Antibody recognition of a helical site on a KfrA domain

An arginine, able to form salt bridges, donate hydrogen bonds and pack along its stem, projects from a helical site on the KfrA N-terminal DNA-binding domain-containing protein of Sphingomonas. The binder is an antibody Fv. All structures and binding changes described here are computational predictions, not observations.

Target sequence: MTDGTTSPQVSPQPTTSPPPSNHRPSTIERAYQLARSGSCGSVDDVRRSLVAEGHDSVLAHLSGPTIRRALAALCKSAVETR

Starting Fv: VH: QVQLVQSGAEVKKPGSSVKVSCKASGGSLRFQFVSWVRQAPGQGLEWMGWIFLFLSTANYAQKFQGRVIITADESSNTAYMELNSLKSEDTAVYYCAKPGVDDYSSDSDLDLLILAIWGQGTMVTVSS VL: DIVLTQTPLSLPVSLGDQASISCRSSQSLLDSDGDNYLHWYLQKPGQSPKLLIYKASNRFSGVPDRFSGSGSGTDFTLKISRVEAEDLGVYFCSQDLEPLHTTFGAGTKLELK

In silico complex, binder last:
Amino acid sequence: MTDGTTSPQVSPQPTTSPPPSNHRPSTIERAYQLARSGSCGSVDDVRRSLVAEGHDSVLAHLSGPTIRRALAALCKSAVETR
Amino acid sequence: QVQLVQSGAEVKKPGSSVKVSCKASGGSLRFQFVSWVRQAPGQGLEWMGWIFLFLSTANYAQKFQGRVIITADESSNTAYMELNSLKSEDTAVYYCAKPGVDDYSSDSDLDLLILAIWGQGTMVTVSS
Amino acid sequence: DIVLTQTPLSLPVSLGDQASISCRSSQSLLDSDGDNYLHWYLQKPGQSPKLLIYKASNRFSGVPDRFSGSGSGTDFTLKISRVEAEDLGVYFCSQDLEPLHTTFGAGTKLELK
Repeated sequence: MTDGTTSPQVSPQPTTSPPPSNHRPSTIERAYQLARSGSCGSVDDVRRSLVAEGHDSVLAHLSGPTIRRALAALCKSAVETR
Repeated sequence: QVQLVQSGAEVKKPGSSVKVSCKASGGSLRFQFVSWVRQAPGQGLEWMGWIFLFLSTANYAQKFQGRVIITADESSNTAYMELNSLKSEDTAVYYCAKPGVDDYSSDSDLDLLILAIWGQGTMVTVSS
Repeated sequence: DIVLTQTPLSLPVSLGDQASISCRSSQSLLDSDGDNYLHWYLQKPGQSPKLLIYKASNRFSGVPDRFSGSGSGTDFTLKISRVEAEDLGVYFCSQDLEPLHTTFGAGTKLELK
């Protein structure tokens, strides 16, 4: 195998980092951003904001109990750290 | 599958600081909560805080507020716990632990802070 | 903060005995989603804690069926139908109903008579 081509990065590349803050995050990434922002007091607030921002399939993305509790914890953490 | 490997044991003097690392292999910590839990010799488990690696959002138990700093480096898949102003009563084994879910975007039935995966522990001894 | 009170603190047994450990919470751990956010861990000597039971009654992967959890609200029980040598150690309950304020019980040491 030739090595140096294209080589060598085998693990996840940090160079695929999203661009600066103007990047359009996925629905899930945006959900977490909204939860942390302090502008959402609940998972339902996060859902409503995602819908208002034009995200598709929001209910499906947020239907699992694990993601809902993660978002709730982040919303609560954002309030307590203000 | 996912394994958490912690940095080695440390001996510290009172008033100093310690920083323990917790590196995951076999899965990404990006959308994970990583908790830190300590156990003094012969004592029970004491939760110190968690970090959600995405956006580096941390939350601390009130007892440790102001002395503990929990951070992460998403690119190295590593969480850190730093405890400052060490006292002899901080002598303990320090654990990192995480839920059994992969990325919280799945339909997993396992819950948010169910600590399914534990690091091996890091003994921190504060000599007085 | 939610306080978890375990009883007994020490439980001497003979191998083959049934064992029963109680965890009582100062507040209901039943969430609006219908689940109780109470979990059980075993710590064997010299080892990290291991998850046994999550959400009151669900056995974690690889946990033998001689372990069972029950209860709802404020009162929870872990039972071992036939104690084996590998079951000895300290059992902790924990709650994460309030995920910003996770707490543990003080532990119950299961030990040979």

Numbering runs sequentially along each chain, so the arginine is target Arg69. Each mutant is compared with the parent sequence, the best design up to that point.

1. Heavy-chain D107N accompanies light-chain E98A. Asp107 has no steady target contact, and Glu98 grazes target Lys76. Predicted binding is essentially unchanged, and the parent sequence stays. Asn107 brushes target Gly64 and Pro65 while Ala98 makes no lasting contact, suggesting that both positions are peripheral in this pose.

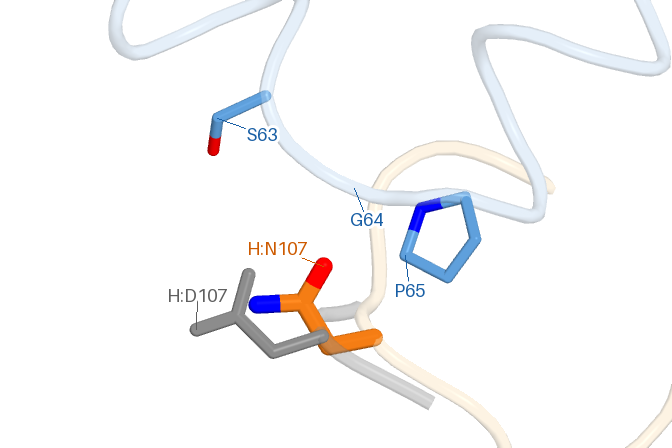
Heavy-chain D107N near target Ser63, Gly64 and Pro65, with the old side chain gray, the new one orange and target residues blue. Dashes in these pictures mark polar contacts in a single prediction; the text goes by what most predictions agree on, which may be fewer bonds.

2. Heavy-chain L55H replaces a CDR-H2 leucine that packs against target Tyr32, Gln33 and Arg36. The mutant ranks worse and is dropped. Its pose is too uncertain to interpret, although a polar imidazole may suit these ring and side-chain surfaces less well than leucine does.

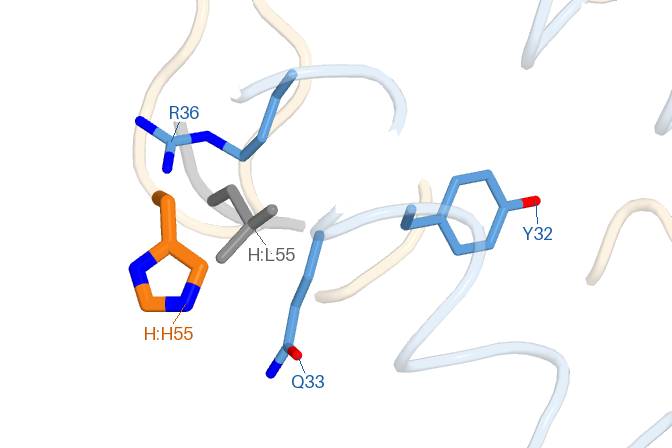
Heavy-chain L55H with target Tyr32, Gln33 and Arg36.

3. Heavy-chain F52Y and Y104D alter two aromatic residues: Phe52 lies against target Tyr32 and Leu74, and Tyr104 against target Thr66. The pair is predicted to diminish binding greatly and is discarded. No reliable pose emerges. Burying a hydroxyl at position 52 could be costly, but this mutant cannot separate the two effects.

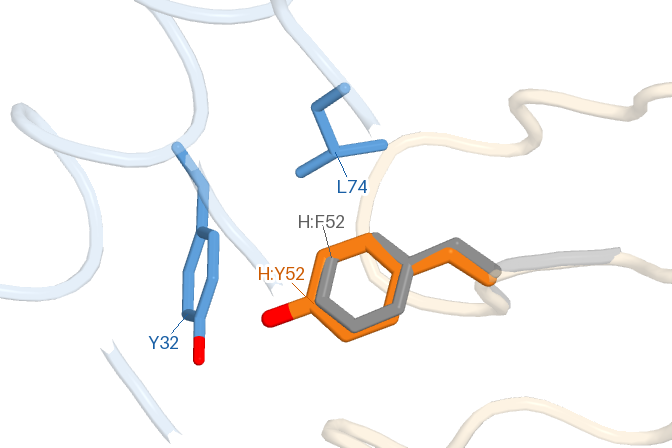
Heavy-chain F52Y, laid onto the parent pose, with target Tyr32 and Leu74.

4. Heavy-chain V101S and Y104F both fall in CDR-H3, where Val101 has no stable target contact and Tyr104 rests on target Thr66. The mutant ranks level with the parent sequence, which is retained. Neither new residue engages the target steadily, and heavy-chain Ser108 loses its backbone hydrogen bond to Thr66. These contacts appear dispensable.

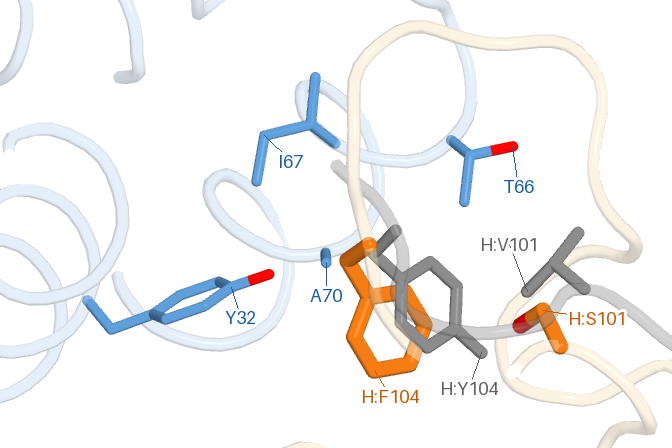
Heavy-chain Y104F and V101S with target Tyr32, Thr66, Ile67 and Ala70.

5. Light-chain L100I and H101R change neighbors in CDR-L3. Leu100 packs against target Lys76 and Ser77, and His101 just reaches target Glu80. The mutant is predicted to bind far more tightly and becomes the parent sequence. Ile100 keeps the same partners, Arg101 forms a salt bridge with Glu80, and heavy-chain Tyr104 gains packing against target Ile67 and Ala70. Charge pairing and a better-fitting branched side chain may both contribute.

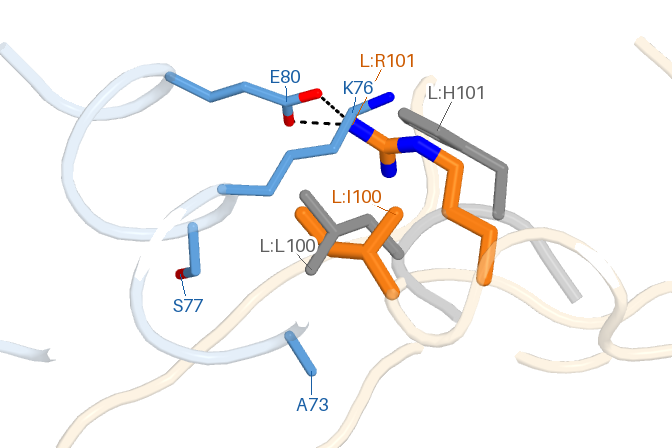
Light-chain L100I and H101R with target Ala73, Lys76, Ser77 and Glu80.

6. Heavy-chain L112W is combined with light-chain L97R. Leu112 skims target Arg69, Ala70 and Ala73, while the Leu97 backbone hydrogen-bonds to Arg69. The mutant ranks much worse and is set aside. Trp112 packs against Arg69 and Ala70, but Arg97 loses the hydrogen bond, and heavy-chain Tyr104 loses contacts. Crowding by the indole or repulsion between the arginines could be responsible.

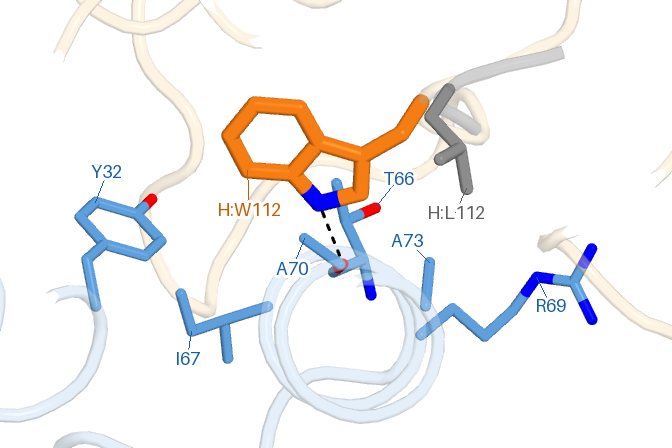
Heavy-chain L112W with target residues including Arg69, Ala70 and Ala73.

7. In heavy-chain D103S and Y104H, the aspartate has no persistent target contact, whereas the tyrosine packs against target Thr66, Ile67 and Ala70 and shares a backbone hydrogen bond with Ile67. Predicted binding hardly moves, so the parent sequence stands. Neither new residue holds the target. Hydrogen bonds to Thr66 shift from heavy-chain Ser108 and Leu110 to Asp107 and Asp109, suggesting a loop with alternative, comparable arrangements.

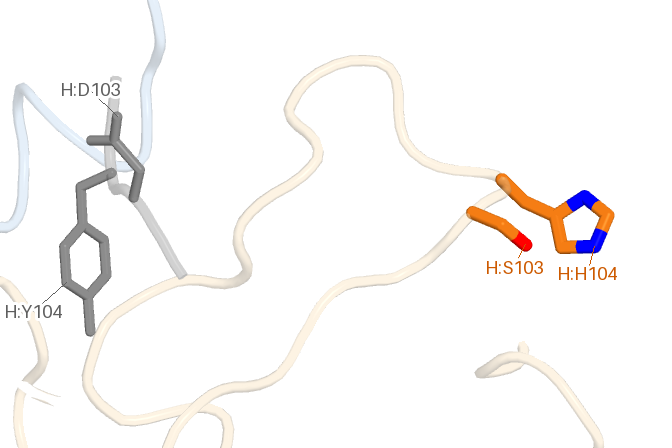
Heavy-chain Y104H and D103S, with the parent laid onto the new pose and no target residue close enough to draw.

8. Light-chain I100L restores leucine where isoleucine packs against target Lys76 and Ser77, leaving Arg101 in place. This is predicted to diminish binding sharply, and isoleucine is kept. Leucine touches the same residues, though light-chain Pro99 loses its packing on target Arg69. Isoleucine therefore matters in this background, perhaps because its β-branch positions the loop.

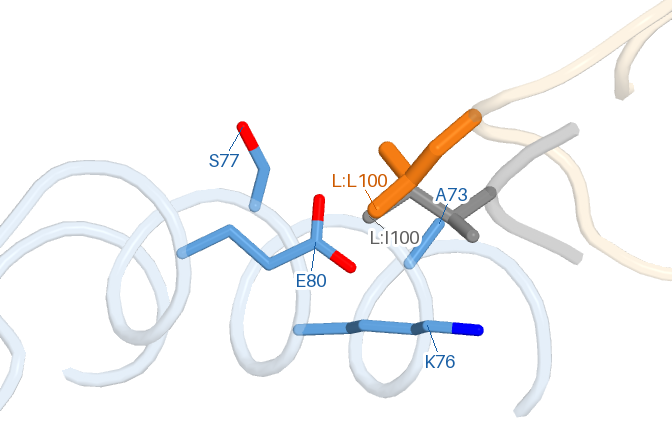
Light-chain I100L with target Ala73, Lys76, Ser77 and Glu80.

9. Heavy-chain D109L replaces an aspartate in glancing contact with target Thr66. The mutant is predicted to bind more weakly and is not adopted. Leu109 finds no steady partner, and heavy-chain Phe54 and Tyr104 lose contacts. A hydrophobic side chain may disturb this polar stretch of loop while gaining no burial.

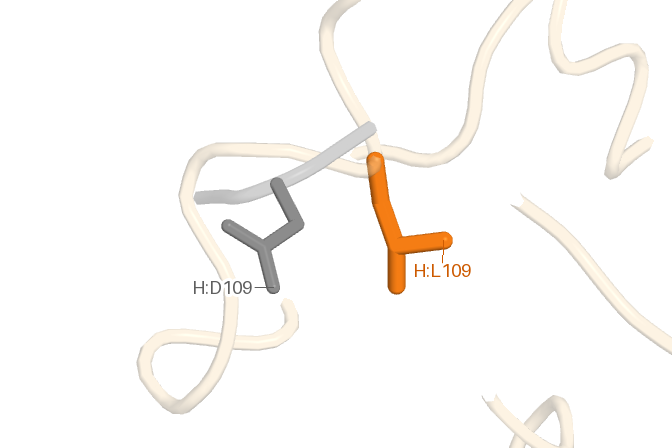
Heavy-chain D109L, with the parent laid onto the new pose and no target residue near enough to show.

10. Heavy-chain F52T removes the ring lying against target Tyr32 and Leu74. The mutant ranks far worse, leaving Phe52 in place. Threonine scarcely reaches Leu74, and heavy-chain Phe31 loses its contact with Tyr32. Together with mutant 3, this suggests that the patch needs a large, wholly nonpolar side chain.

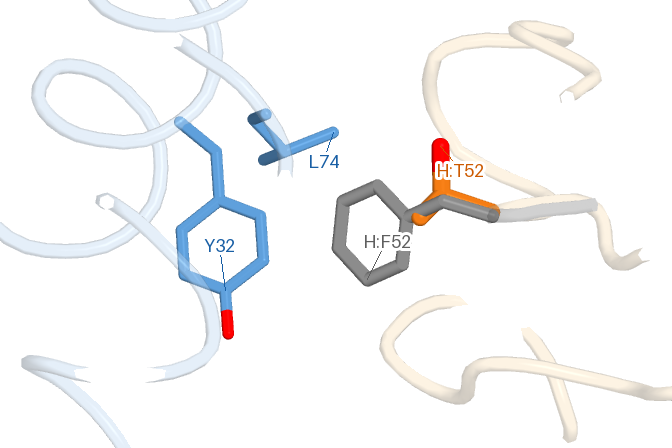
Heavy-chain F52T with target Tyr32 and Leu74.

11. Light-chain D96N neutralizes an aspartate that holds target Arg69 through a salt bridge and a backbone hydrogen bond. The substitution is predicted to boost binding and enters the parent sequence. Asn96 preserves the backbone bond, light-chain Asp31 takes over the salt bridge, and light-chain Ile100 adds packing on target Ala73. With other carboxylates available to Arg69, removing this one may relieve crowding of like charges.

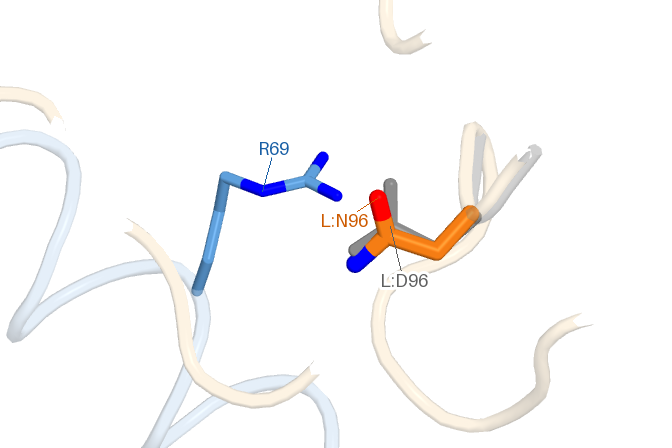
Light-chain D96N with target Arg69.

12. Heavy-chain L110I changes a residue whose backbone hydrogen-bonds to target Thr66. The mutant ranks worse, and leucine stays. Ile110 only grazes Thr66. Branching near the backbone may restrict the loop, but the lost bond is an incomplete explanation, since mutant 7 gives it up without penalty.

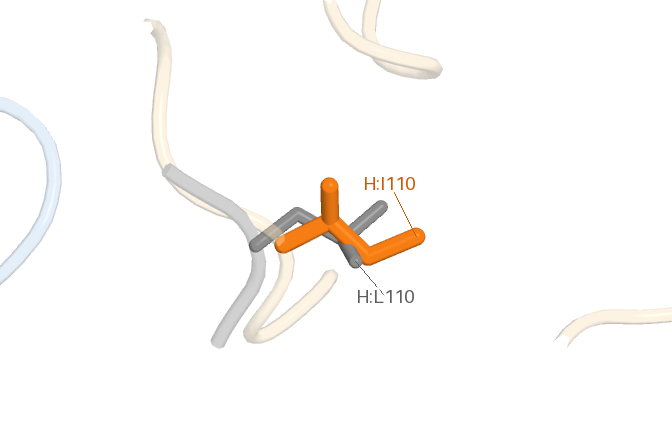
Heavy-chain L110I, with the parent laid onto the new pose and no target residue within drawing range.

13. Heavy-chain D111Y replaces an aspartate that packs against target Arg69 and forms a salt bridge with it. The mutant is predicted to bind much more weakly and is rejected. Tyr111 loses Arg69 and merely brushes target Thr66. Unlike the charge at light-chain position 96, this carboxylate seems important, although tyrosine's bulk may add to the cost.

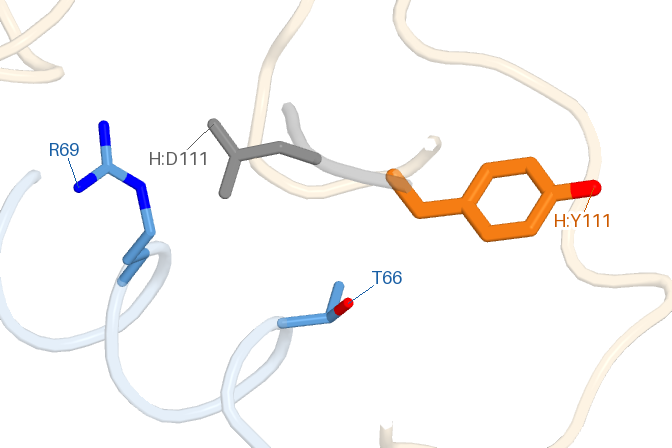
Heavy-chain D111Y with target Thr66 and Arg69.

14. Heavy-chain Y104D is paired with light-chain L97S. Tyr104 contacts target Thr66, Ile67 and Ala70, and the Leu97 backbone bonds to target Arg69. The mutant ranks better and becomes the parent sequence. Asp104 makes no steady contact, Ser97 keeps the backbone bond, and heavy-chain Asp109 replaces Ser108 and Leu110 in bonding to Thr66. The contacts do not clearly explain the gain, and neither substitution can be credited alone. Tolerance of Asp104 here does cast suspicion on F52Y in mutant 3.

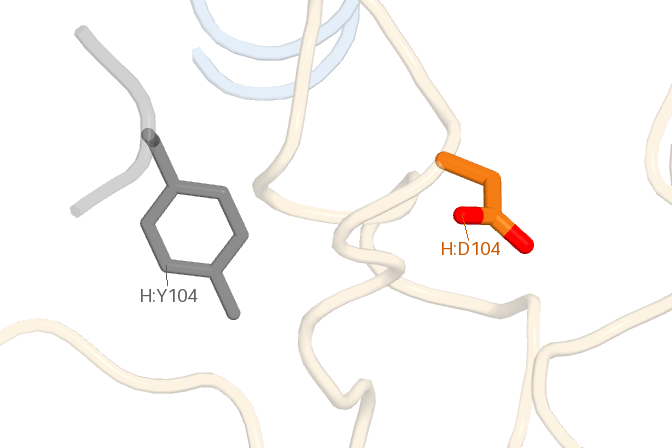
Heavy-chain Y104D, with the parent laid onto the new pose and no target residue close enough to appear.

15. Heavy-chain F31L replaces a CDR-H1 ring that packs against target Glu29 and Tyr32. Predicted binding is about the same, and Phe31 is retained. Leucine keeps the Tyr32 contact but loses Glu29, while heavy-chain Phe54 gains target Gln33. Nonpolar contact with Tyr32 seems sufficient here.

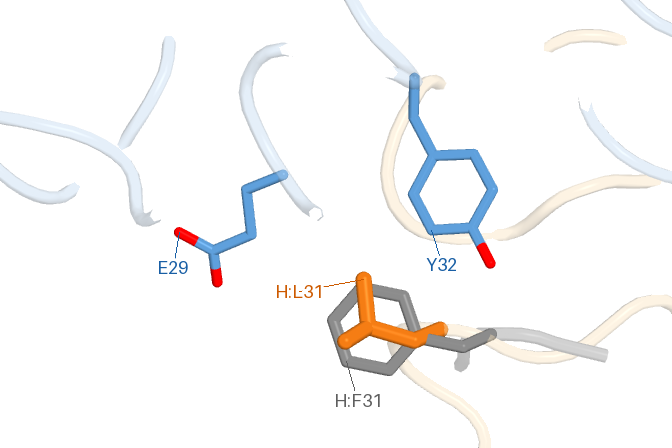
Heavy-chain F31L with target Glu29 and Tyr32.

Mutant 14 is the best design overall, carrying heavy-chain Y104D and light-chain D96N, L97S, L100I and H101R. It ranks far better than the starting Fv, and its interface is predicted with confidence.

Final Fv: VH: QVQLVQSGAEVKKPGSSVKVSCKASGGSLRFQFVSWVRQAPGQGLEWMGWIFLFLSTANYAQKFQGRVIITADESSNTAYMELNSLKSEDTAVYYCAKPGVDDDSSDSDLDLLILAIWGQGTMVTVSS VL: DIVLTQTPLSLPVSLGDQASISCRSSQSLLDSDGDNYLHWYLQKPGQSPKLLIYKASNRFSGVPDRFSGSGSGTDFTLKISRVEAEDLGVYFCSQNSEPIRTTFGAGTKLELK

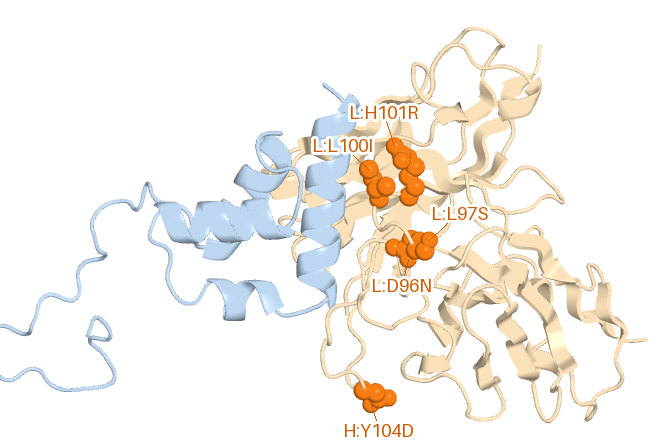
The final complex, with the target pale blue, the binder pale orange and side chains that differ from the start as orange spheres.

The predictions favor nonpolar cover over target Tyr32 and Leu74, with phenylalanine at heavy-chain 52, leucine at 55 and either at 31. Around target Arg69, they favor salt bridges from heavy-chain Asp111 and light-chain Asp31, with backbone hydrogen bonds from neutral light-chain residues 96 and 97. Light-chain Ile100 suits target Ala73, Lys76 and Ser77, beside Arg101 paired with target Glu80. Heavy-chain position 104 is permissive, whereas Asp109 and Leu110 are best preserved. The predictions disfavor polar replacements in the CDR-H2 hydrophobic cluster, leucine at light-chain 100, and the combination of added bulk and positive charge near Arg69.